Substitutions in a nanobody against a Streptomyces DUF4352 domain-containing protein

The target was a DUF4352 domain-containing protein from Streptomyces.

Target sequence: MRYRTATTALATLLLTAGCSSNGSSSADPEQAKPRAAAEDKPSPTASKPQQPTKLGVTWRWKNDEDPEFGDLAGSITAISYKQPISGVYPPDQPGEEWGRLMVKMCVTKGDVNVSQFPWHVAYDDGTRIEVTGNSGGDFPRPEFPMDATVKPGDCARGGIMFPVPKGERPDRVVYEPEGADAAEWKVPAKG

Starting nanobody, numbered sequentially along the chain: EVQLVESGGGLVRAGGSLRLSCAASLRTSIRNITLMGWFRQDPGKEREFVAAIIERVNHKSYPDSVKGRFTISKDNARNAVYLQMNNLKPEDTAVYYCAVLVRRRGSFVTEFYWGQGTQVTVSS

Folding the sequences together gives this model.
């Protein structure tokens, strides 16, 4: 017979197998999802408690990759919630009363700014109530700052006033700066 | 970085009106901004909150001292915030500061950034 095909056949098989593995590698480039995740995601610098947690539970946090401010660390606690608050001129809208959230934010590393504005109260029906921006006057002391810097080893502790519907306690209190996952504390049905 | 430029201050008689403007730089295009607003400071006093928009819910907050007289508004296309001040009183005399409260990237910490301030003077 004509040609000695043995060698040629064997080489062809090997090549076929090679192509197969090449093609399927598939791999890869990117199984990948395209690109990097957005840099602006909250860093896992500290574990938040499972949501919502009990009033008085302290959440510790850390941010050690902020190029502008350096290493920062501290804690956040929603201490207590009381409603109604008496002895103070009522909120503007009829049918509202004051609820008071006592919070504490402590710093262990870096200088940290604190504010009332990232805080709100929330109801089961999706209603959220923001701070009013009122301060001073007949509001109970201490008040949590609108804007203050807290140094390492120090804390800011004070009340935040919310204009809430009379007799309707919020489900939870929430710390939620824009773009971050919320930290939440459950408000007991009775205080 | 956040950069804020205020304008619209000046001298006005009691009962008059002014409109303050604040333009944020393009690099501050609304990400991680918790609040945009206005504060004011009298000579010798602490800085006082005047008005803000809570960005997440587009909620406008005012203390009782200005409620009903001042209105904050926002123009997303211009990346700007405005303060309309009506029925001005001598006690409204202050330096008015534009402010944004920003969440630091990758954290739960916030920080205020401030403009240079614009003087509002209300004469009797």
């Amino acid at each position: 017979m004509r040609y000695r095909t043995a060698t040629t056949a064997l080489a062809t098989l090997l090549l076929t197998a090679g192509c197969s593995s090449n093609g399927s590698s598939s791999a890869d480039p990117e199984q990948a999802k395209p690109r990097a995740a957005a840099e602006d995601k909250p860093s896992p610098t500290a574990s938040k408690p499972q949501q919502p947690t009990k009033l008085g539970v302290t959440w510790r946090w850390k941010n050690d990759e902020d190029p502008e401010f350096g290493d920062l660390a501290g804690s956040i606690t929603a201490i207590s919630y009381k409603q109604p608050i008496s002895g103070v001129y009522p909120p503007d809208q009829p049918g509202e009363e004051w609820g008071r959230l006592m919070v504490k934010m402590c710093v262990t590393k870096g200088d940290v700014n604190v504010s009332q504005f990232p805080w709100h109260v929330a109801y089961d029906d999706g209603t959220r109530i923001e701070v009013t921006g009122n301060s001073g006057g007949d509001f109970p002391r201490p008040e949590f700052p609108m804007d203050a810097t807290v140094k390492p080893g120090d804390c800011a502790r004070g009340g935040i006033m919310f204009p809430v519907p009379k007799g309707e306690r919020p489900d939870r209190v929430v710390y939620e700066p824009e773009g971050a996952d919320a930290a939440e504390w459950k408000v007991p049905a009775k205080g | 970085e956040v950069q804020l430029v205020e304008s619209g201050g000046g001298l006005v008689r009691a009962g008059g009106s002014l409109r303050l403007s604040c333009a944020a730089s393009l690099r501050t295009s609304i990400r991680n901004i918790t609040l945009m607003g206005w504060f004011r400071q009298d000579p010798g006093k602490e800085r006082e909150f005047v008005a803000a928009i809570i960005e997440r819910v587009n909620h406008k907050s005012y203390p009782d001292s200005v409620k009903g007289r001042f209105t904050i508004s926002k123009d997303n296309a211009r990346n700007a915030v405005y303060l309309q001040m009506n029925n001005l009183k001598p006690e409204d005399t202050a330096v008015y500061y534009c402010a944004v409260l920003v969440r630091r990237r990758g954290s739960f910490v916030t920080e205020f950034y401030w403009g240079q301030g614009t003087q509002v003077t209300v004469s009797s």

All structures and outcomes here were computed from models of the interface, and none was measured.

Step 1. Glu111Arg, in the binder's CDR3, was flagged as a predicted loss of affinity against the starting design, which stayed the reference. Glutamate had rested against target Asn113, whereas arginine reached target Phe69 and hydrogen-bonded to the backbone of target Asp111. Elsewhere, binder Thr34 and Arg56 lost hydrogen bonds, which may have outweighed these gains.

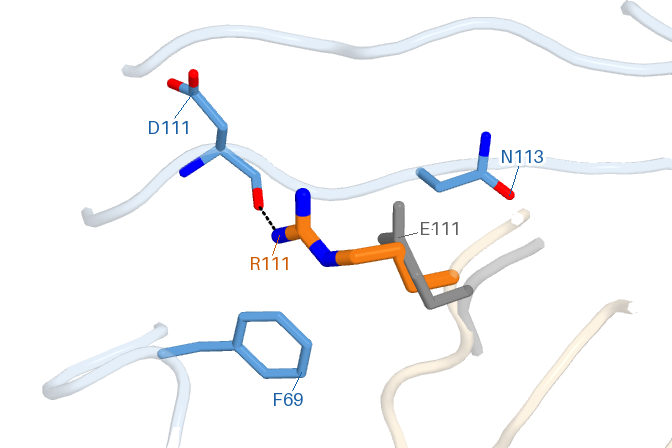
Glu111Arg beside target Phe69, Asp111 and Asn113, with the old side chain gray, the new one orange and target residues blue. Dashes in these pictures mark polar contacts in a single prediction; only those that persist from model to model count as bonds in the text.

Step 2. With Leu35Phe in CDR1, the binder was predicted to bind far worse. Leucine had lain against target Phe117, and the variant could not be placed reliably on the target. Both side chains are hydrophobic, so the larger, rigid ring may simply not have fitted.

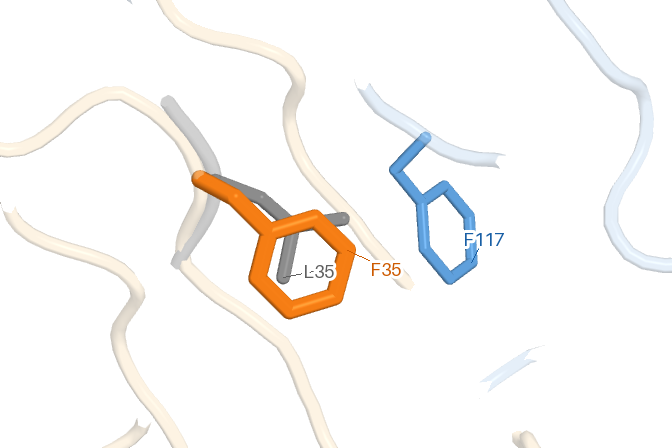
Leu35Phe near target Phe117, with the variant laid onto the earlier design's pose.

Step 3. Phe108Gly, in CDR3, sent predicted affinity sharply down. The ring had touched target Lys48, Tyr175 and Ala180, and its backbone had hydrogen-bonded to Tyr175. No dependable binding arrangement emerged with glycine, which probably both removed an anchor and loosened the loop.

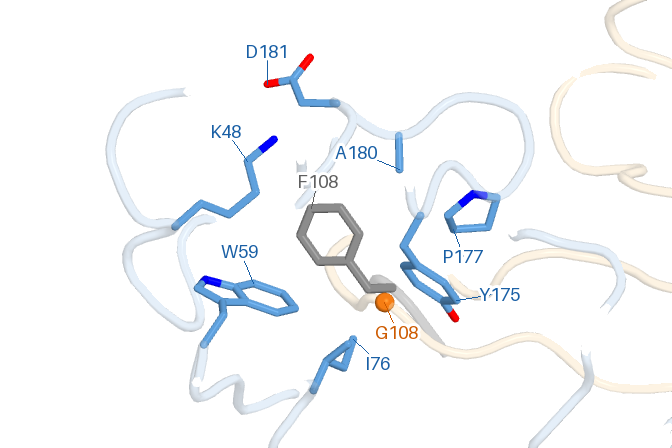
Phe108Gly, laid onto the earlier design's pose, among target residues including Lys48, Tyr175 and Ala180.

Step 4. Arg56Leu, in CDR2, registered as a large predicted loss of affinity. Arginine had formed salt bridges with target Glu130 and Glu176 and a hydrogen bond to target His120, despite the like charge of target Arg128 nearby. Leucine can make neither kind of bond, a likely reason why the modelled complex became uncertain.

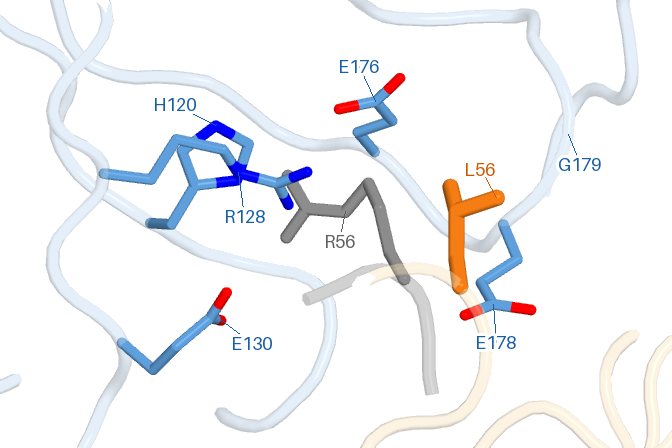
Leu replacing Arg56 near target His120, Arg128, Glu130 and Glu176.

Step 5. Carrying Asn32Ser in CDR1, the binder was expected to bind much more weakly. Asparagine had hydrogen-bonded to target Asp40, and the variant had no trustworthy position on the target. Serine may have been too short or altered the loop's shape, but that bond alone hardly explained so large an effect.

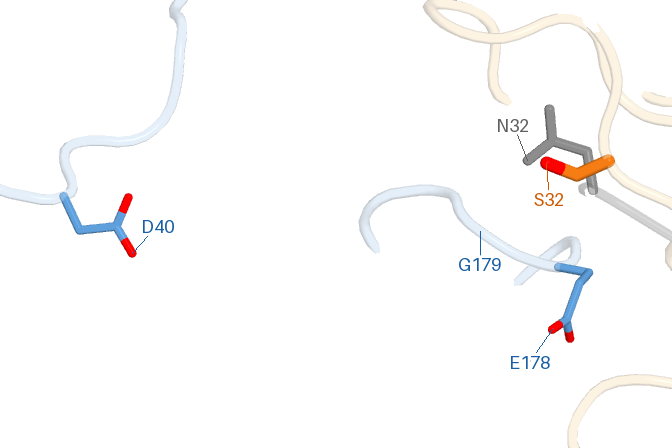
Asn32Ser beside target Asp40, Glu178 and Gly179.

Step 6. Glu111Gln moved predicted affinity up, and this variant became the reference. Glutamine only grazed target Phe69 and Asn113. The backbone of binder Gly106 gained a hydrogen bond to target Asp40, while binder Arg56 lost its salt bridge to target Glu130. The contacts gave no clear explanation. Shedding a negative charge near an acidic surface may have helped, although arginine's result showed that this was not enough by itself.

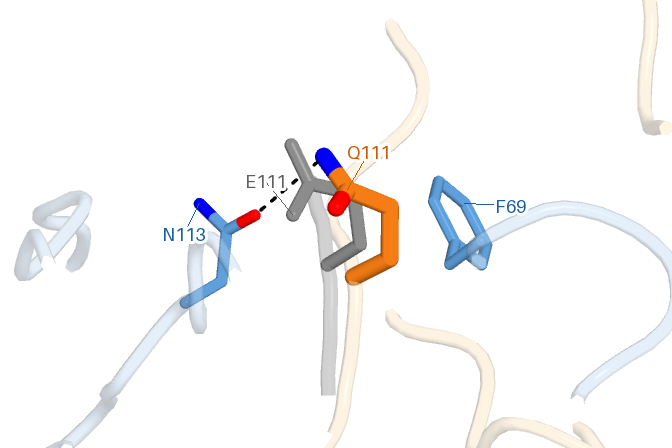
Glu111Gln beside target Phe69 and Asn113.

Step 7. Arg103Ile, in CDR3, was marked as a large loss in computed affinity and was dropped. Arginine had formed a salt bridge with target Asp40 and hydrogen-bonded to the backbone of target Glu178. Isoleucine made neither bond, merely leaning on target Pro177 and Glu178. The binder shifted, and its Thr34 also lost a bond to the Glu178 backbone. A branched, nonpolar side chain seemed ill suited to this backbone edge.

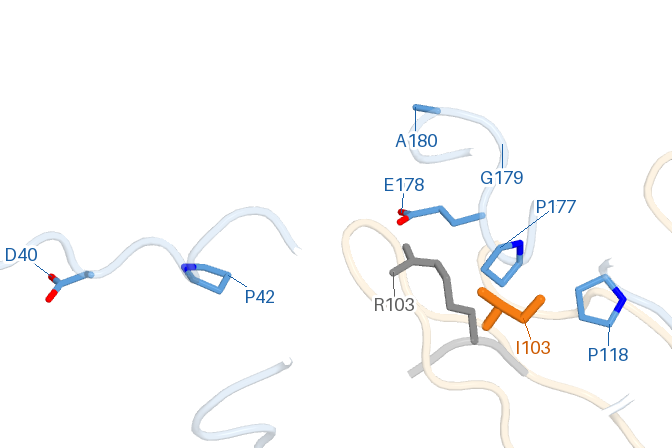
Arg103Ile near target Asp40 and the stretch from Pro177 to Ala180.

Step 8. With Phe112Gly in CDR3, the binder was modelled as binding far worse. Phenylalanine had sat against target Phe117 and Asp147, and without it no convincing complex formed. As at position 108, the ring probably supplied buried surface and helped hold the loop in shape.

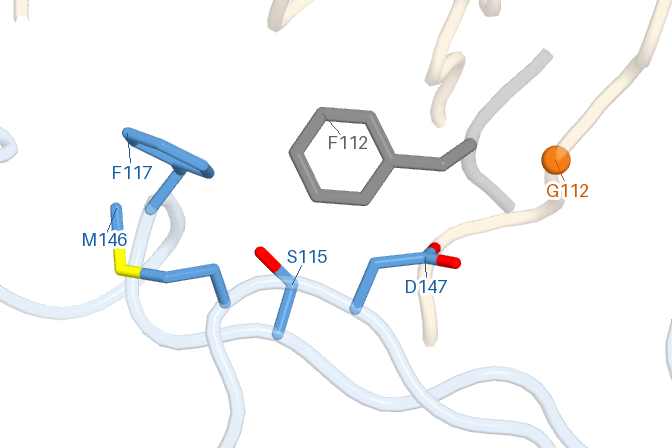
Phe112Gly beside target Ser115, Phe117, Met146 and Asp147.

Step 9. Leu35Gly brought predicted affinity steeply down. Glycine kept no consistent contact with the target, and the binder moved so that its Ala52 and Ile54 met target Phe117 instead. Together with step 2, this suggested that position 35 needed a hydrophobic side chain of about leucine's size.

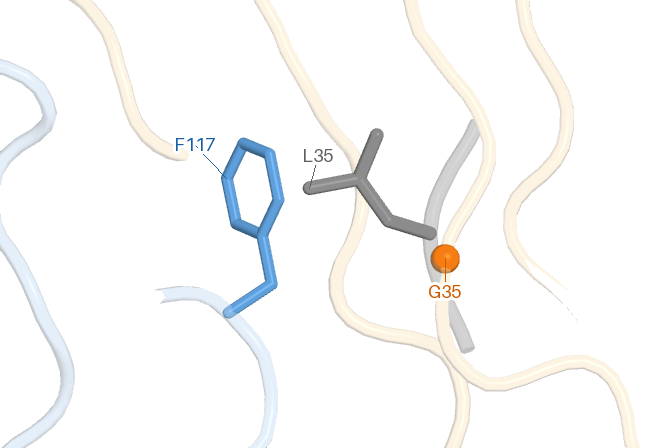
Leu35Gly beside target Phe117.

Step 10. Thr110Ile, in CDR3, was flagged as a predicted gain in affinity and joined Gln111 in the reference. Threonine had only brushed the target, whereas isoleucine settled against target Asn113, Val114, Pro118 and Pro177, probably filling a largely nonpolar hollow. The binder also shifted, bringing its framework residues Phe39 and Arg47 to target Asp147, the latter in a salt bridge, and its Phe49 to target Met146. The design improved even though binder Arg103 lost its salt bridge to target Asp40.

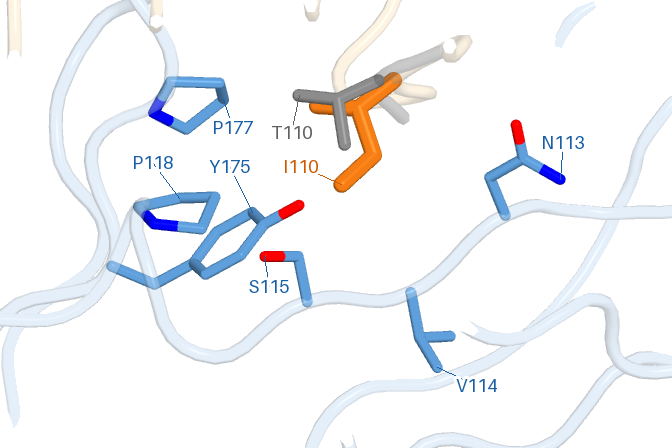
Thr110Ile among target residues including Asn113, Val114, Pro118 and Pro177.

Step 11. With Ser107Gly in CDR3, the binder was expected to bind about as well as the reference, which was kept. Serine's hydrogen bond to target Asn63 disappeared, the binder moved, and glycine made only glancing contact with target Ala180. That bond apparently contributed little overall.

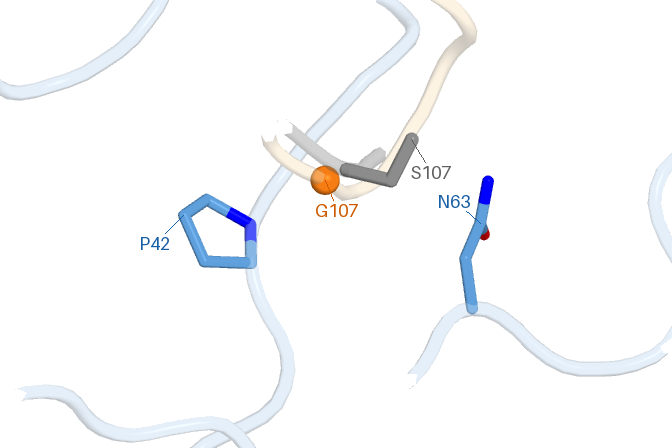
Ser107Gly near target Pro42 and Asn63.

Step 12. Tyr113Lys, in CDR3, turned predicted affinity down and was discarded. A hydrogen bond to target Glu68 became a salt bridge, but the binder shifted, its Thr34 lost the bond to the target Glu178 backbone, and its Arg56 lost bonds to target His120 and Glu130. The new charge pair seemed not to repay the disturbance elsewhere.

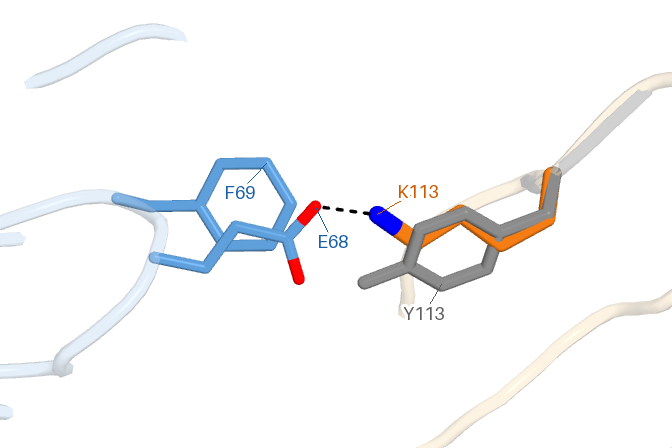
Tyr113Lys beside target Glu68 and Phe69, with the old binder laid onto the new pose.

Step 13. Arg105Gln, in CDR3, registered as essentially neutral for predicted affinity and was not adopted. Both side chains only skimmed target Asn63, so the charge probably mattered little. Binder Arg103 lost its contacts with target Gly179 and Ala180 at no evident cost.

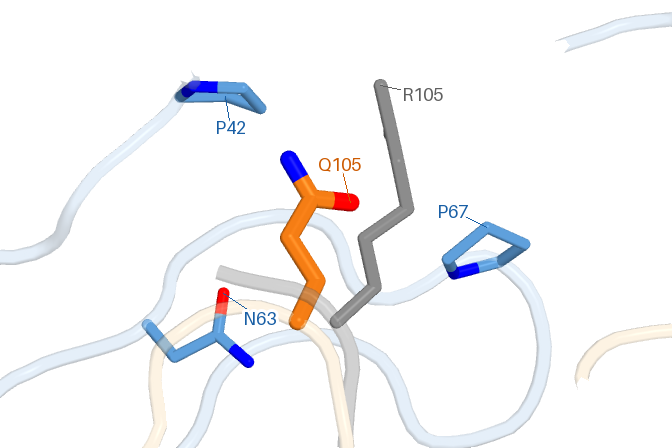
Arg105Gln near target Pro42, Asn63 and Pro67, with the old binder laid onto the new pose.

Step 14. With Ile110Leu, the binder was predicted to bind much as before, and isoleucine stayed. In a shifted arrangement, leucine kept the contacts with target Pro118 and Pro177, lost the one with target Val114, and formed a backbone hydrogen bond with target Asn113. Hydrophobic bulk appeared to matter more here than exact branching.

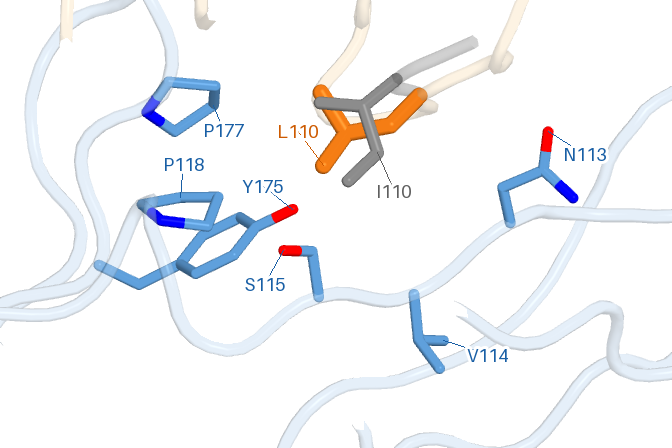
Ile110Leu among target residues including Asn113, Val114, Pro118 and Pro177.

Step 15. Arg56Tyr pushed computed affinity far down and was rejected. Tyrosine made plenty of contacts, including hydrogen bonds to target Arg128 and the backbone of target Glu176. However, it gave up the hydrogen bond to target His120 and the salt bridges to target Glu130 and Glu176 that arginine made in this reference. Since leucine had also fared badly, positive charge was probably what these glutamates favored.

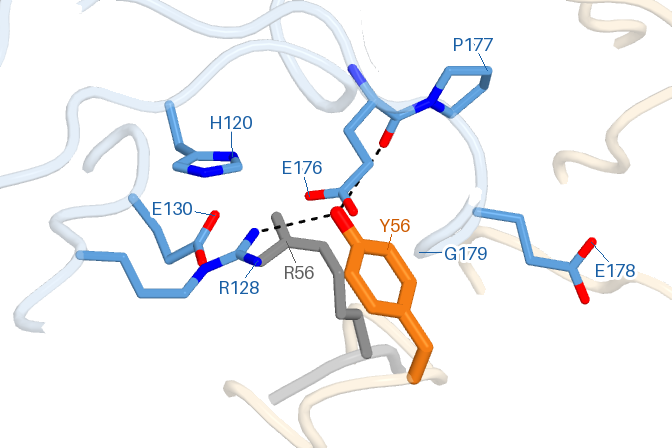
Arg56Tyr among target residues including His120, Arg128, Glu130 and Glu176.

Step 16. Arg103Ser was flagged as a predicted gain in affinity and entered the reference. Serine gave up arginine's contacts with target Gly179 and Ala180 but still touched target Pro177 and hydrogen-bonded to the Glu178 backbone, and binder Leu101 regained contact with target Pro118. Arginine had already lost its salt bridge, so a small polar residue may have kept the useful bond with less crowding. Isoleucine had lacked that bond, though it was tried in an earlier reference.

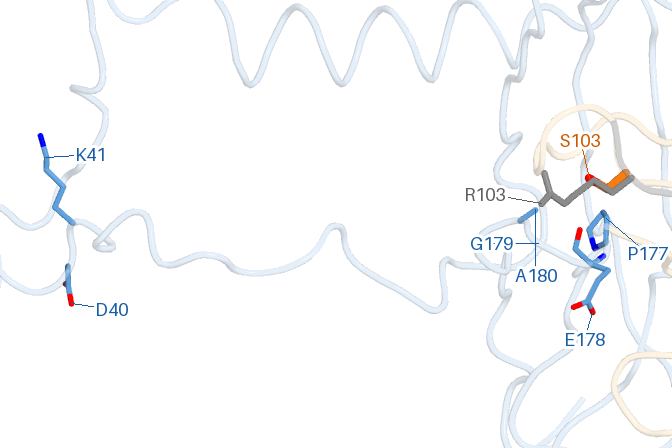
Arg103Ser near target Asp40, Lys41 and the stretch from Pro177 to Ala180.

The best design overall carried Arg103Ser/Thr110Ile/Glu111Gln, all in CDR3. Its interface was modelled with confidence, and it was predicted to bind far better than the starting nanobody.

Final sequence: EVQLVESGGGLVRAGGSLRLSCAASLRTSIRNITLMGWFRQDPGKEREFVAAIIERVNHKSYPDSVKGRFTISKDNARNAVYLQMNNLKPEDTAVYYCAVLVSRRGSFVIQFYWGQGTQVTVSS

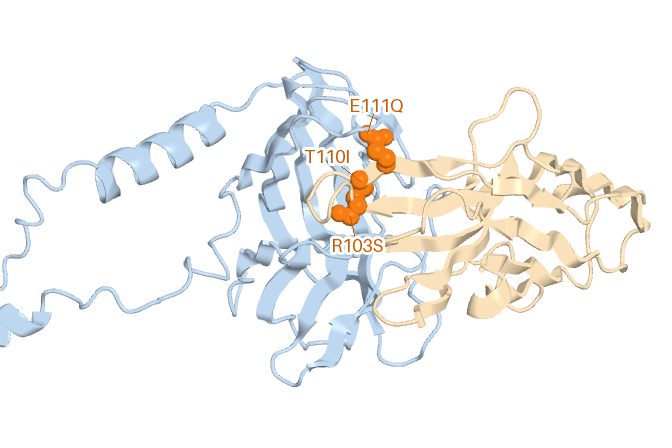
The whole final complex, with the target pale blue, the binder pale orange and the side chains that differ from the start as orange spheres.

Against this target, the predictions favored well-fitted hydrophobic anchors. These were the binder's Leu35 against target Phe117, isoleucine or leucine at 110 beside target Pro118 and Pro177, and the rings of Phe108 and Phe112. In the final model, Phe108 lay among target Trp59, Trp61, Ile76, Tyr175 and Ala183, and Phe112 met target Asn113, Ser115 and Asp147.

Around these anchors, the predictions favored arginine at binder position 56 facing the target's glutamates, a small hydrogen-bonding residue at 103 by the target Glu178 backbone, and neutral glutamine at 111, while retaining Asn32 and Tyr113. Binder positions 105 and 107 each tolerated the substitution tried. The changes to avoid were reducing an anchor to glycine, enlarging Leu35, removing the charge at 56, placing isoleucine at 103, and adding positive charge at 111 or 113 simply because the target was acidic nearby.